The target is the type IV pilus biogenesis protein PilP from Pseudidiomarina.

Target sequence: MMTIMTTCLVMSMGSVQATEATLAQLRTSELQERLAQTEAKRLQLELQMAQARHAMQQLRPTPTLTQIEQELAATELVSVVTDATGSVVVLRYRDELIRLRAEQLGAYDLFAEVHPDKVRLKRLGYFRDLPMTELW

Starting binder sequence: SKLLRDIWIFLERLVGNGKFKPKDDDDGDDDTLDQFADAVAAVREALKKQGPPPPVIVINIDNPESIDKFMKFVKKLEERA

Modelled complex:
């Protein structure tokens, strides 16, 4: 598969590079693209592993959905910091401090939605609302 | 930034062991929001060890009134310590 893609790419770029391309600049761009692709593949593998772990938990006699609900119920909202680009939520989840960007999938497949009076924390189809107060 | 540094200095005085030192380079990190969030979380966690559980700390760093409210809160706690 990789060999076939490389061959097609070389044939396509060969006709272009015969004229004016700077090989060093193209090489730098290709390296940056490879780094981004590697990181995307890593994240995809992490998602696949989480999905596989979820499937294996459904084969166990112990109810995994109860564990998820218990972990969400025990989660503590620590802080919310907002700027023009978005919000960052810090939680204590499973006795670990976790930083999540709002509206993005984060560690342990946690997804945080920031509302004016609460943070809705989601995982695997379950959710819990964590109240926010500015009394500090 | 200065606000982030002030928060880390307060944490160092509160905890007393330097574990919450400011990261040395505001300029080496493209995402100051993450650094700010970590610092605010550290303040809240340090407060949790000293007495009744503090409320959730919510800050809008683009709002000067929100920052002023937080810094007054931190200053009150410093005076009580």
């Amino acid at each position: 598969m990789m060999t076939i893609m490389t061959t097609c790419l070389v044939m396509s770029m060969g006709s272009v590079q015969a004229t004016e391309a700077t090989l060093a600049q193209l090489r730098t761009s290709e390296l940056q693209e490879r780094l981004a692709q590697t990181e995307a593949k890593r994240l995809q593998l992490e998602l696949q592993m989480a999905q596989a772990r979820h499937a294996m938990q459904q084969l166990r006699p112990t109810p995994t959905l109860t564990q998820i609900e218990q972990e969400l119920a025990a989660t503590e909202l620590v802080s919310v910091v907002t700027d023009a680009t978005g919000s960052v939520v810090v939680l204590r989840y499973r006795d670990e401090l976790i930083r999540l960007r709002a509206e993005q999938l984060g560690a342990y497949d946690l997804f945080a939605e920031v509302h004016p009076d609460k943070v809705r924390l989601k995982r695997l189809g379950y959710f819990r609302d964590l109240p926010m107060t500015e009394l500090w | 930034s200065k606000l982030l540094r002030d928060i880390w200095i307060f944490l160092e005085r509160l905890v007393g062991n330097g574990k919450f030192k400011p990261k040395d380079d505001d300029d080496g990190d493209d995402d100051t929001l993450d650094q700010f969030a970590d610092a605010v979380a550290a303040v809240r966690e340090a407060l949790k060890k000293q007495g009744p559980p503090p409320p959730v700390i919510v800050i809008n760093i683009d709002n000067p009134e929100s920052i002023d409210k937080f810094m007054k809160f931190v200053k009150k706690l410093e005076e009580r310590a």

All structures and binding outcomes described here are computed predictions, not experimental measurements.

## Variant 1

R44Q+V58A+I59A ranks lower than the parent sequence, here the starting design. In binder helix 2, Q44 still touches target V78 but loses arginine's salt bridge to target E76. On the binder's strand, A58 trades packing against target V80 and M132 for contacts with target E134, L135 and W136, while A59 keeps its backbone hydrogen bonds. The shorter side chains may support the strand less well, although no mutation is isolated.

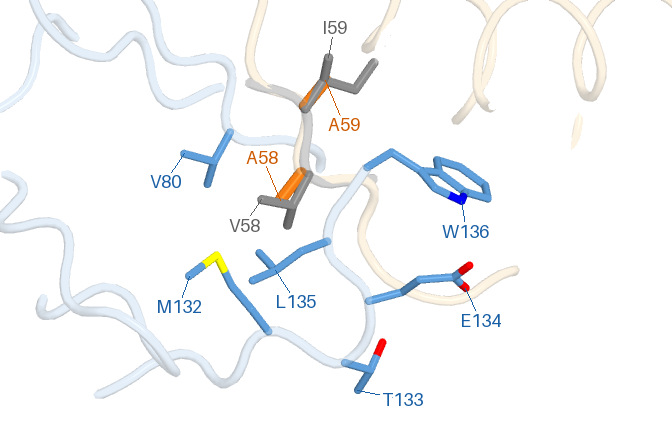
V58A and I59A near target V80 and M132 to W136, with old side chains gray, new ones orange and target residues blue. The close-ups each come from a single predicted structure, whose polar contacts are dashed; some don't hold up in repeat predictions, and the text doesn't count them.

## Variant 2

D34G+V58A+F70M ranks far lower. D34, in helix 2, forms salt bridges with target R99 and R101, which glycine cannot replace. A58 again leaves target V80, while M70 in helix 3 preserves contact with target W136. Lost charge pairing and a more flexible helix plausibly contribute.

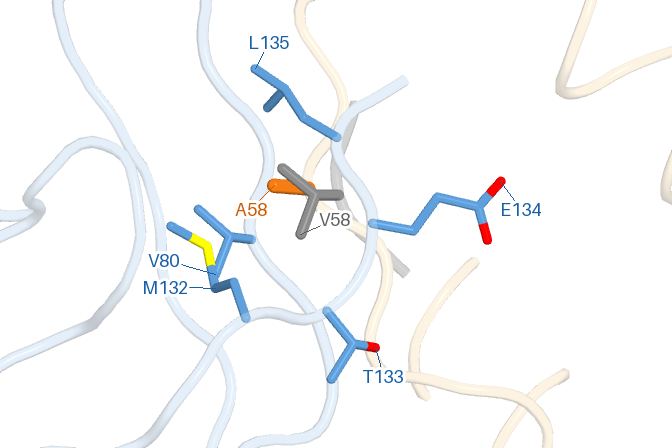
V58A beside target V80, M132 and L135.

## Variant 3

V56P+I57P ranks about level with the parent sequence, which is retained. Loop residue P56 keeps the contact with target L77 and adds target V78. Lacking an amide hydrogen, P57 loses the strand's hydrogen bond to target V78, but it keeps the one to V80 and packs against S79 and W136. These gains and losses may cancel.

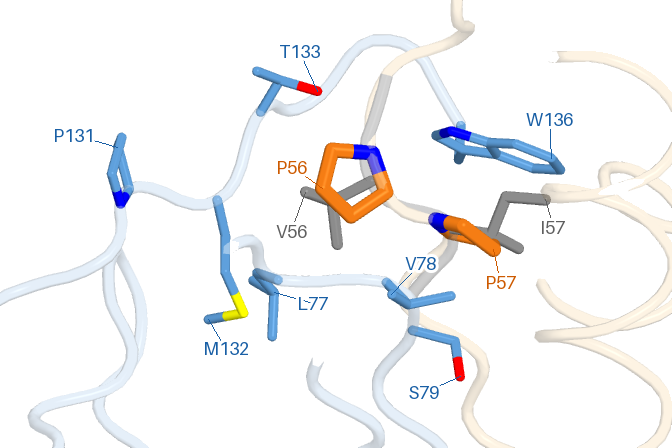
V56P and I57P with target L77, V78, S79 and W136.

## Variant 4

With L33K+A37D+R44M, the binder ranks far lower and has no reliably predicted placement. In the parent sequence, L33 and A37 of helix 2 both rest on target V81 and V88. Placing charges against these nonpolar side chains is a likely cost, and M44 also cannot pair with target E76.

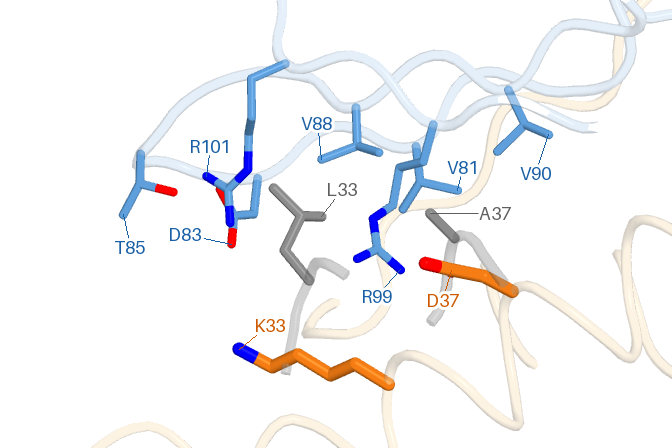
L33K and A37D laid onto the parent pose, near target V81, D83 and V88.

## Variant 5

D34H+E45D+I57L ranks far lower. H34 touches target V88 and R99 but forms no salt bridges. The shorter D45, also in helix 2, still pairs with target R92 but no longer reaches L97, and L57 preserves the strand's hydrogen bonds. As in variant 2, removing the acid at position 34 is a possible cause.

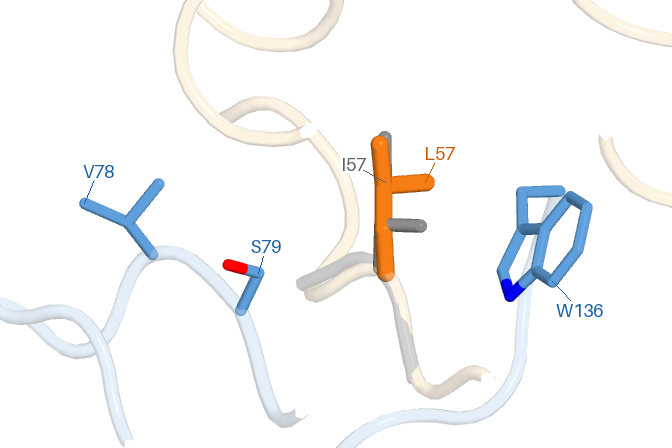
I57L beside target V78, S79 and W136.

## Variant 6

A37L+V56E+K69Y ranks far lower, and its binding mode is uncertain. Leucine may crowd target V81 and V88, where alanine fits, and E56 puts a charge where valine meets target L77. In helix 3, Y69 cannot reproduce lysine's salt bridge to target E134.

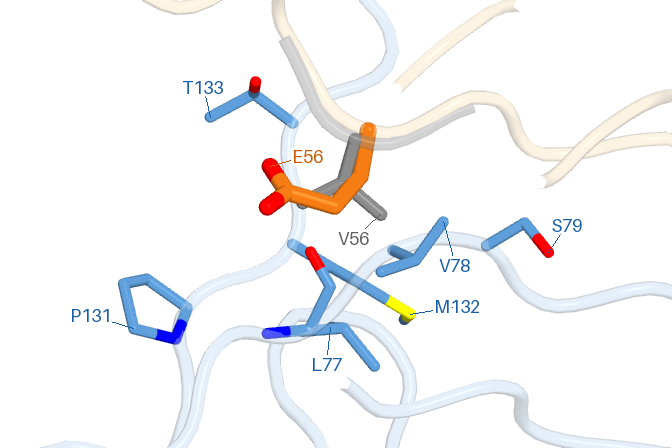
V56E laid onto the parent pose, near target L77, V78 and M132.

## Variant 7

F36Y+A37L+K69F also ranks far lower, without a dependable model of the complex. F36, in helix 2, only grazes target V81 in the parent sequence. This variant shares both L37 and an aromatic residue at 69 with the previous one, so crowding and the loss of lysine cannot be separated.

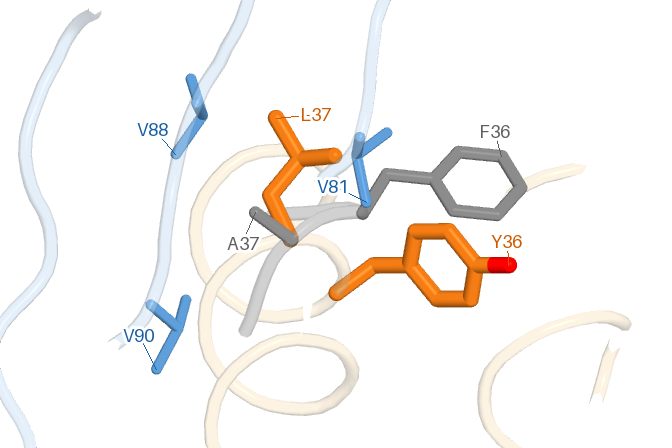
F36Y and A37L laid onto the parent pose, facing target V81, V88 and V90.

## Variant 8

E45Y+I61R+F70H ranks lower. Y45 gives up the salt bridge to target R92 and scarcely reaches L97, and H70 loses phenylalanine's packing on target W136. R61, just past the strand, gains a salt bridge to target D83. That gain apparently cannot offset the losses, and the binder shifts position.

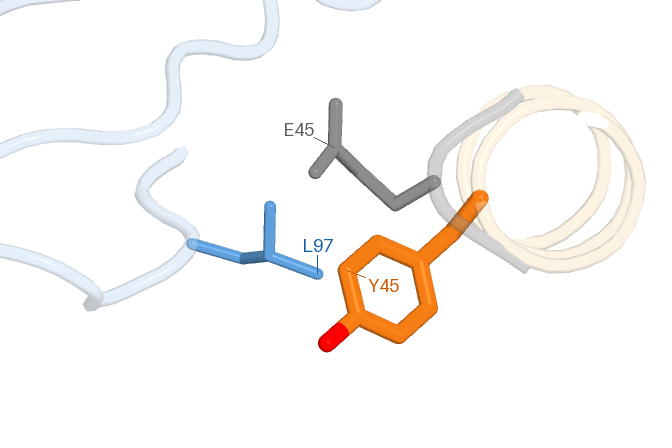
E45Y near target L97, with the parent binder laid onto the new pose.

## Variant 9

L47D+I59V ranks lower. Binder position 47, in helix 2, has no stable target contact before or after, and V59 keeps the backbone hydrogen bonds to target V80 and T82. These contacts do not explain the result. Aspartate might disturb the binder's own fold.

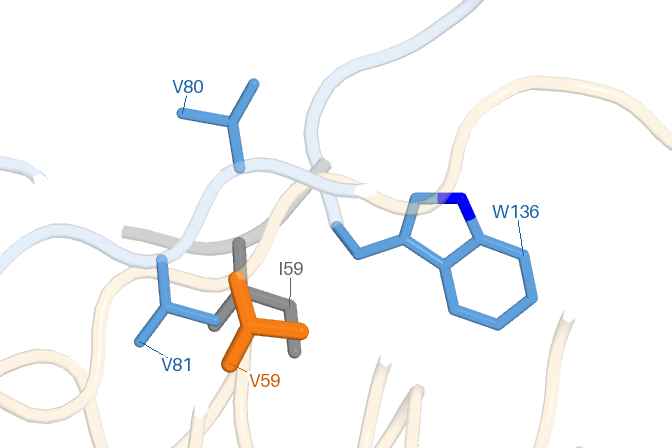
I59V near target V80, V81 and W136, with the parent binder laid onto the new pose.

## Variant 10

The pair L33R+A41G ranks lower. R33 gains a salt bridge to target D83 and a hydrogen bond to T85, but leaves V81 and sits near the like charge of R101. G41 loses alanine's contact with target V90. The added polar contacts seem a poor exchange for nonpolar packing along helix 2.

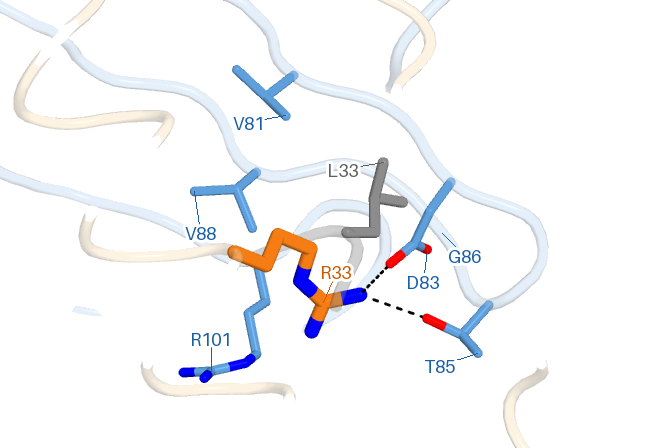
L33R among target V81, D83, T85 and R101, with the parent binder laid onto the new pose.

## Variant 11

R44N+K48R leaves the ranking essentially unchanged, and the parent sequence stays. Both helix 2 positions lose their salt bridges to target E76. N44 still packs on target V78, and R48 packs against target R92 despite their like charges. Pairing with target E76 therefore appears dispensable.

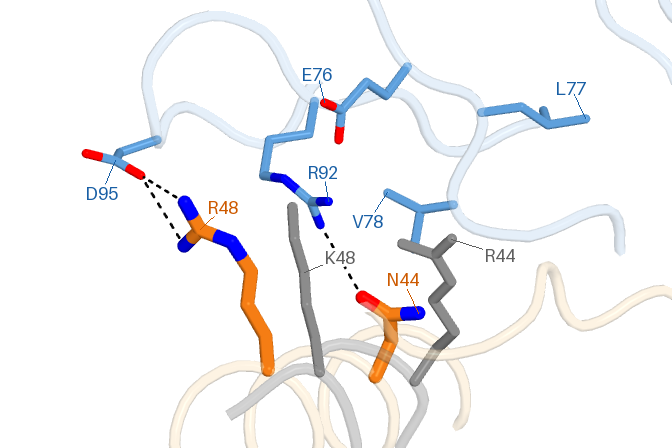
R44N and K48R near target E76, V78 and R92.

## Variant 12

P55A+I57F ranks far lower, with no trustworthy binding geometry. In the parent sequence, loop residue P55 lies against target L135 and W136, just before I57 begins the strand pairing. A looser loop or a bulky ring at the strand's entrance could disrupt this arrangement.

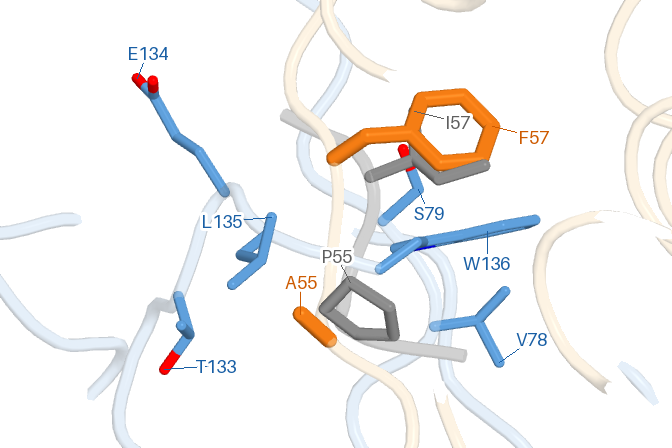
P55A and I57F near target V78, S79, L135 and W136.

## Variant 13

For D34I+I59L+N60S, the binder ranks far lower and cannot be placed with confidence. I34 removes the acid facing target R99 and R101. L59 replaces a β-branched residue, a type that favors strands, while S60 alters a position that only brushes target T82 and D83. The repeated loss of D34 is suggestive, but again not isolated.

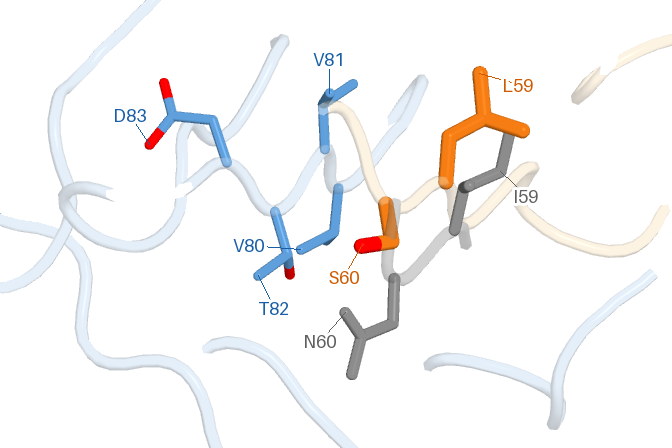
I59L and N60S along target V80 to D83.

## Variant 14

L33F+I57L+D62Q ranks far lower, and its pose is unresolved. F33 enlarges the side chain over target V81 and V88. Q62 lengthens and neutralizes a loop residue that fits against target D83 and A84, and L57 repeats a mutation from variant 5. The available contacts cannot assign the cause.

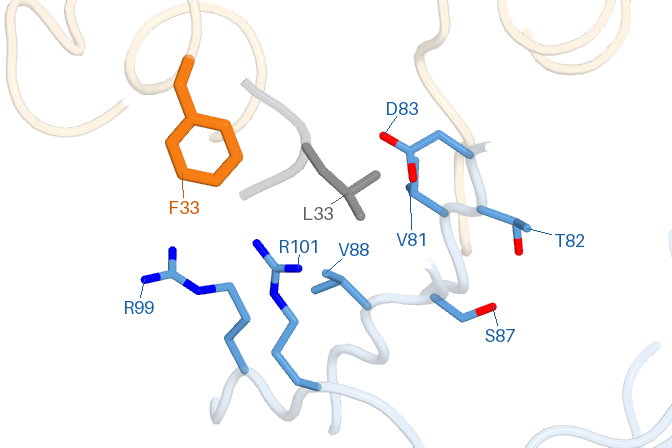
L33F laid onto the parent pose, near target V81, D83 and V88.

## Variant 15

L33F+R44H+V56P ranks higher and becomes the parent sequence. F33 covers the same target residues as leucine (V81, D83 and V88), perhaps more fully. H44 keeps target V78 without the E76 salt bridge, and P56 keeps target L77 while possibly stiffening the loop. Credit cannot be divided, but F33 is evidently tolerated, which points toward L57 or Q62 in variant 14.

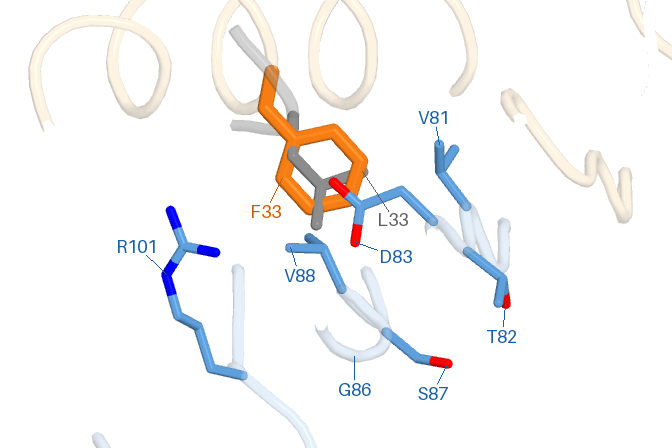
L33F against target V81, D83 and V88.

## Variant 16

D38P+V40R+E45K ranks far lower than the new parent sequence, with no credible docked model. P38 removes a salt bridge to target R99 and probably distorts helix 2. R40 brings charge to a contact with target V81, and K45 turns an attraction to target R92 into likely repulsion.

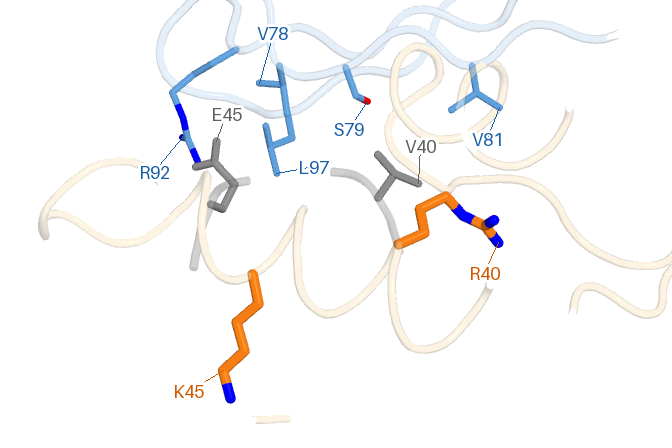
V40R and E45K laid onto the parent pose, near target V81, R92 and L97.

## Variant 17

A37V+I59V ranks higher, and both mutations are carried forward. V37 packs on target V81 and V88 as alanine does, plausibly filling the space better without the bulk of leucine. V59 keeps its backbone hydrogen bonds, while binder N60 and I61 gain packing on target T82 and D83, respectively. I59V also appears in the lower-ranking variant 9, so its own contribution is uncertain.

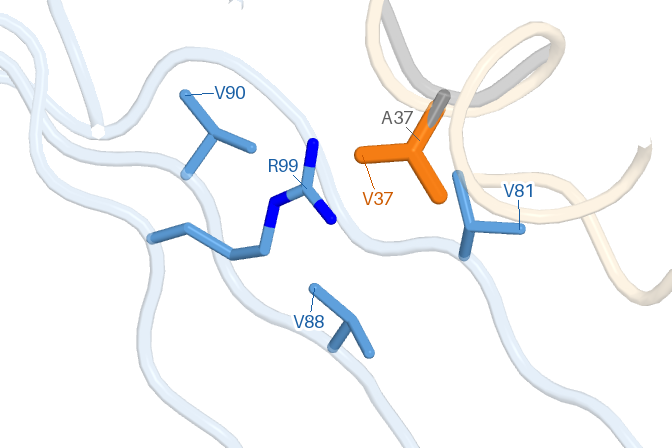
A37V facing target V81, V88 and V90, with the parent binder laid onto the new pose.

## Final design and target preferences

The best design carries L33F+A37V+R44H+V56P+I59V. It ranks far higher than the starting design, and its interface is predicted with confidence.

Final binder sequence: SKLLRDIWIFLERLVGNGKFKPKDDDDGDDDTFDQFVDAVAAVHEALKKQGPPPPPIVVNIDNPESIDKFMKFVKKLEERA

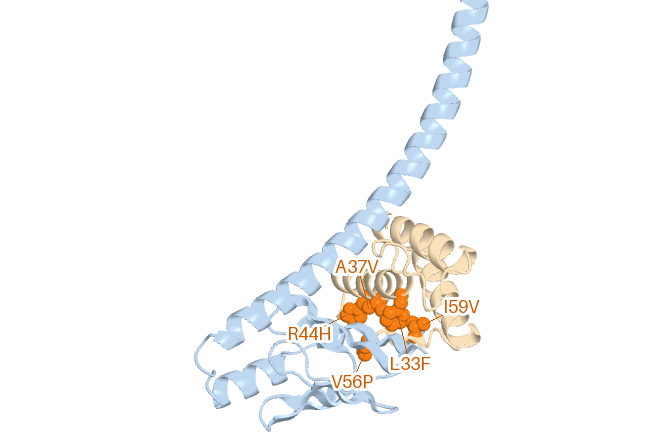
The final complex, with the target pale blue, the binder pale orange and side chains that differ from the start as orange spheres.

The predictions favor a binder that pairs a strand with target V78, V80 and T82 and lays a helix across the neighboring side chains. Backbone hydrogen bonds from binder positions 57, 59 and 61 hold the pairing, with β-branched residues at 57 to 59 and V58 packing on target V80 and M132. Proline suits binder position 56, against target L77, while binder K69 and F73 cover target W136.

On the helix, the models favor nonpolar residues over target V81 and V88: phenylalanine at 33 and 36, and valine at 37 and 40. Acids at 34 and 38 meet target R99, and glutamate at 45 reaches both target R92 and L97. Position 44 touches target V78 and does not appear to need a positive charge.

Because the mutations come in groups, the cautions are inferences. The predictions disfavor charges over the target's valine patch, leucine at 37, and glycine or proline within helix 2. They also disfavor alanine at 58, aromatic residues at 69, and replacing D34 or E45.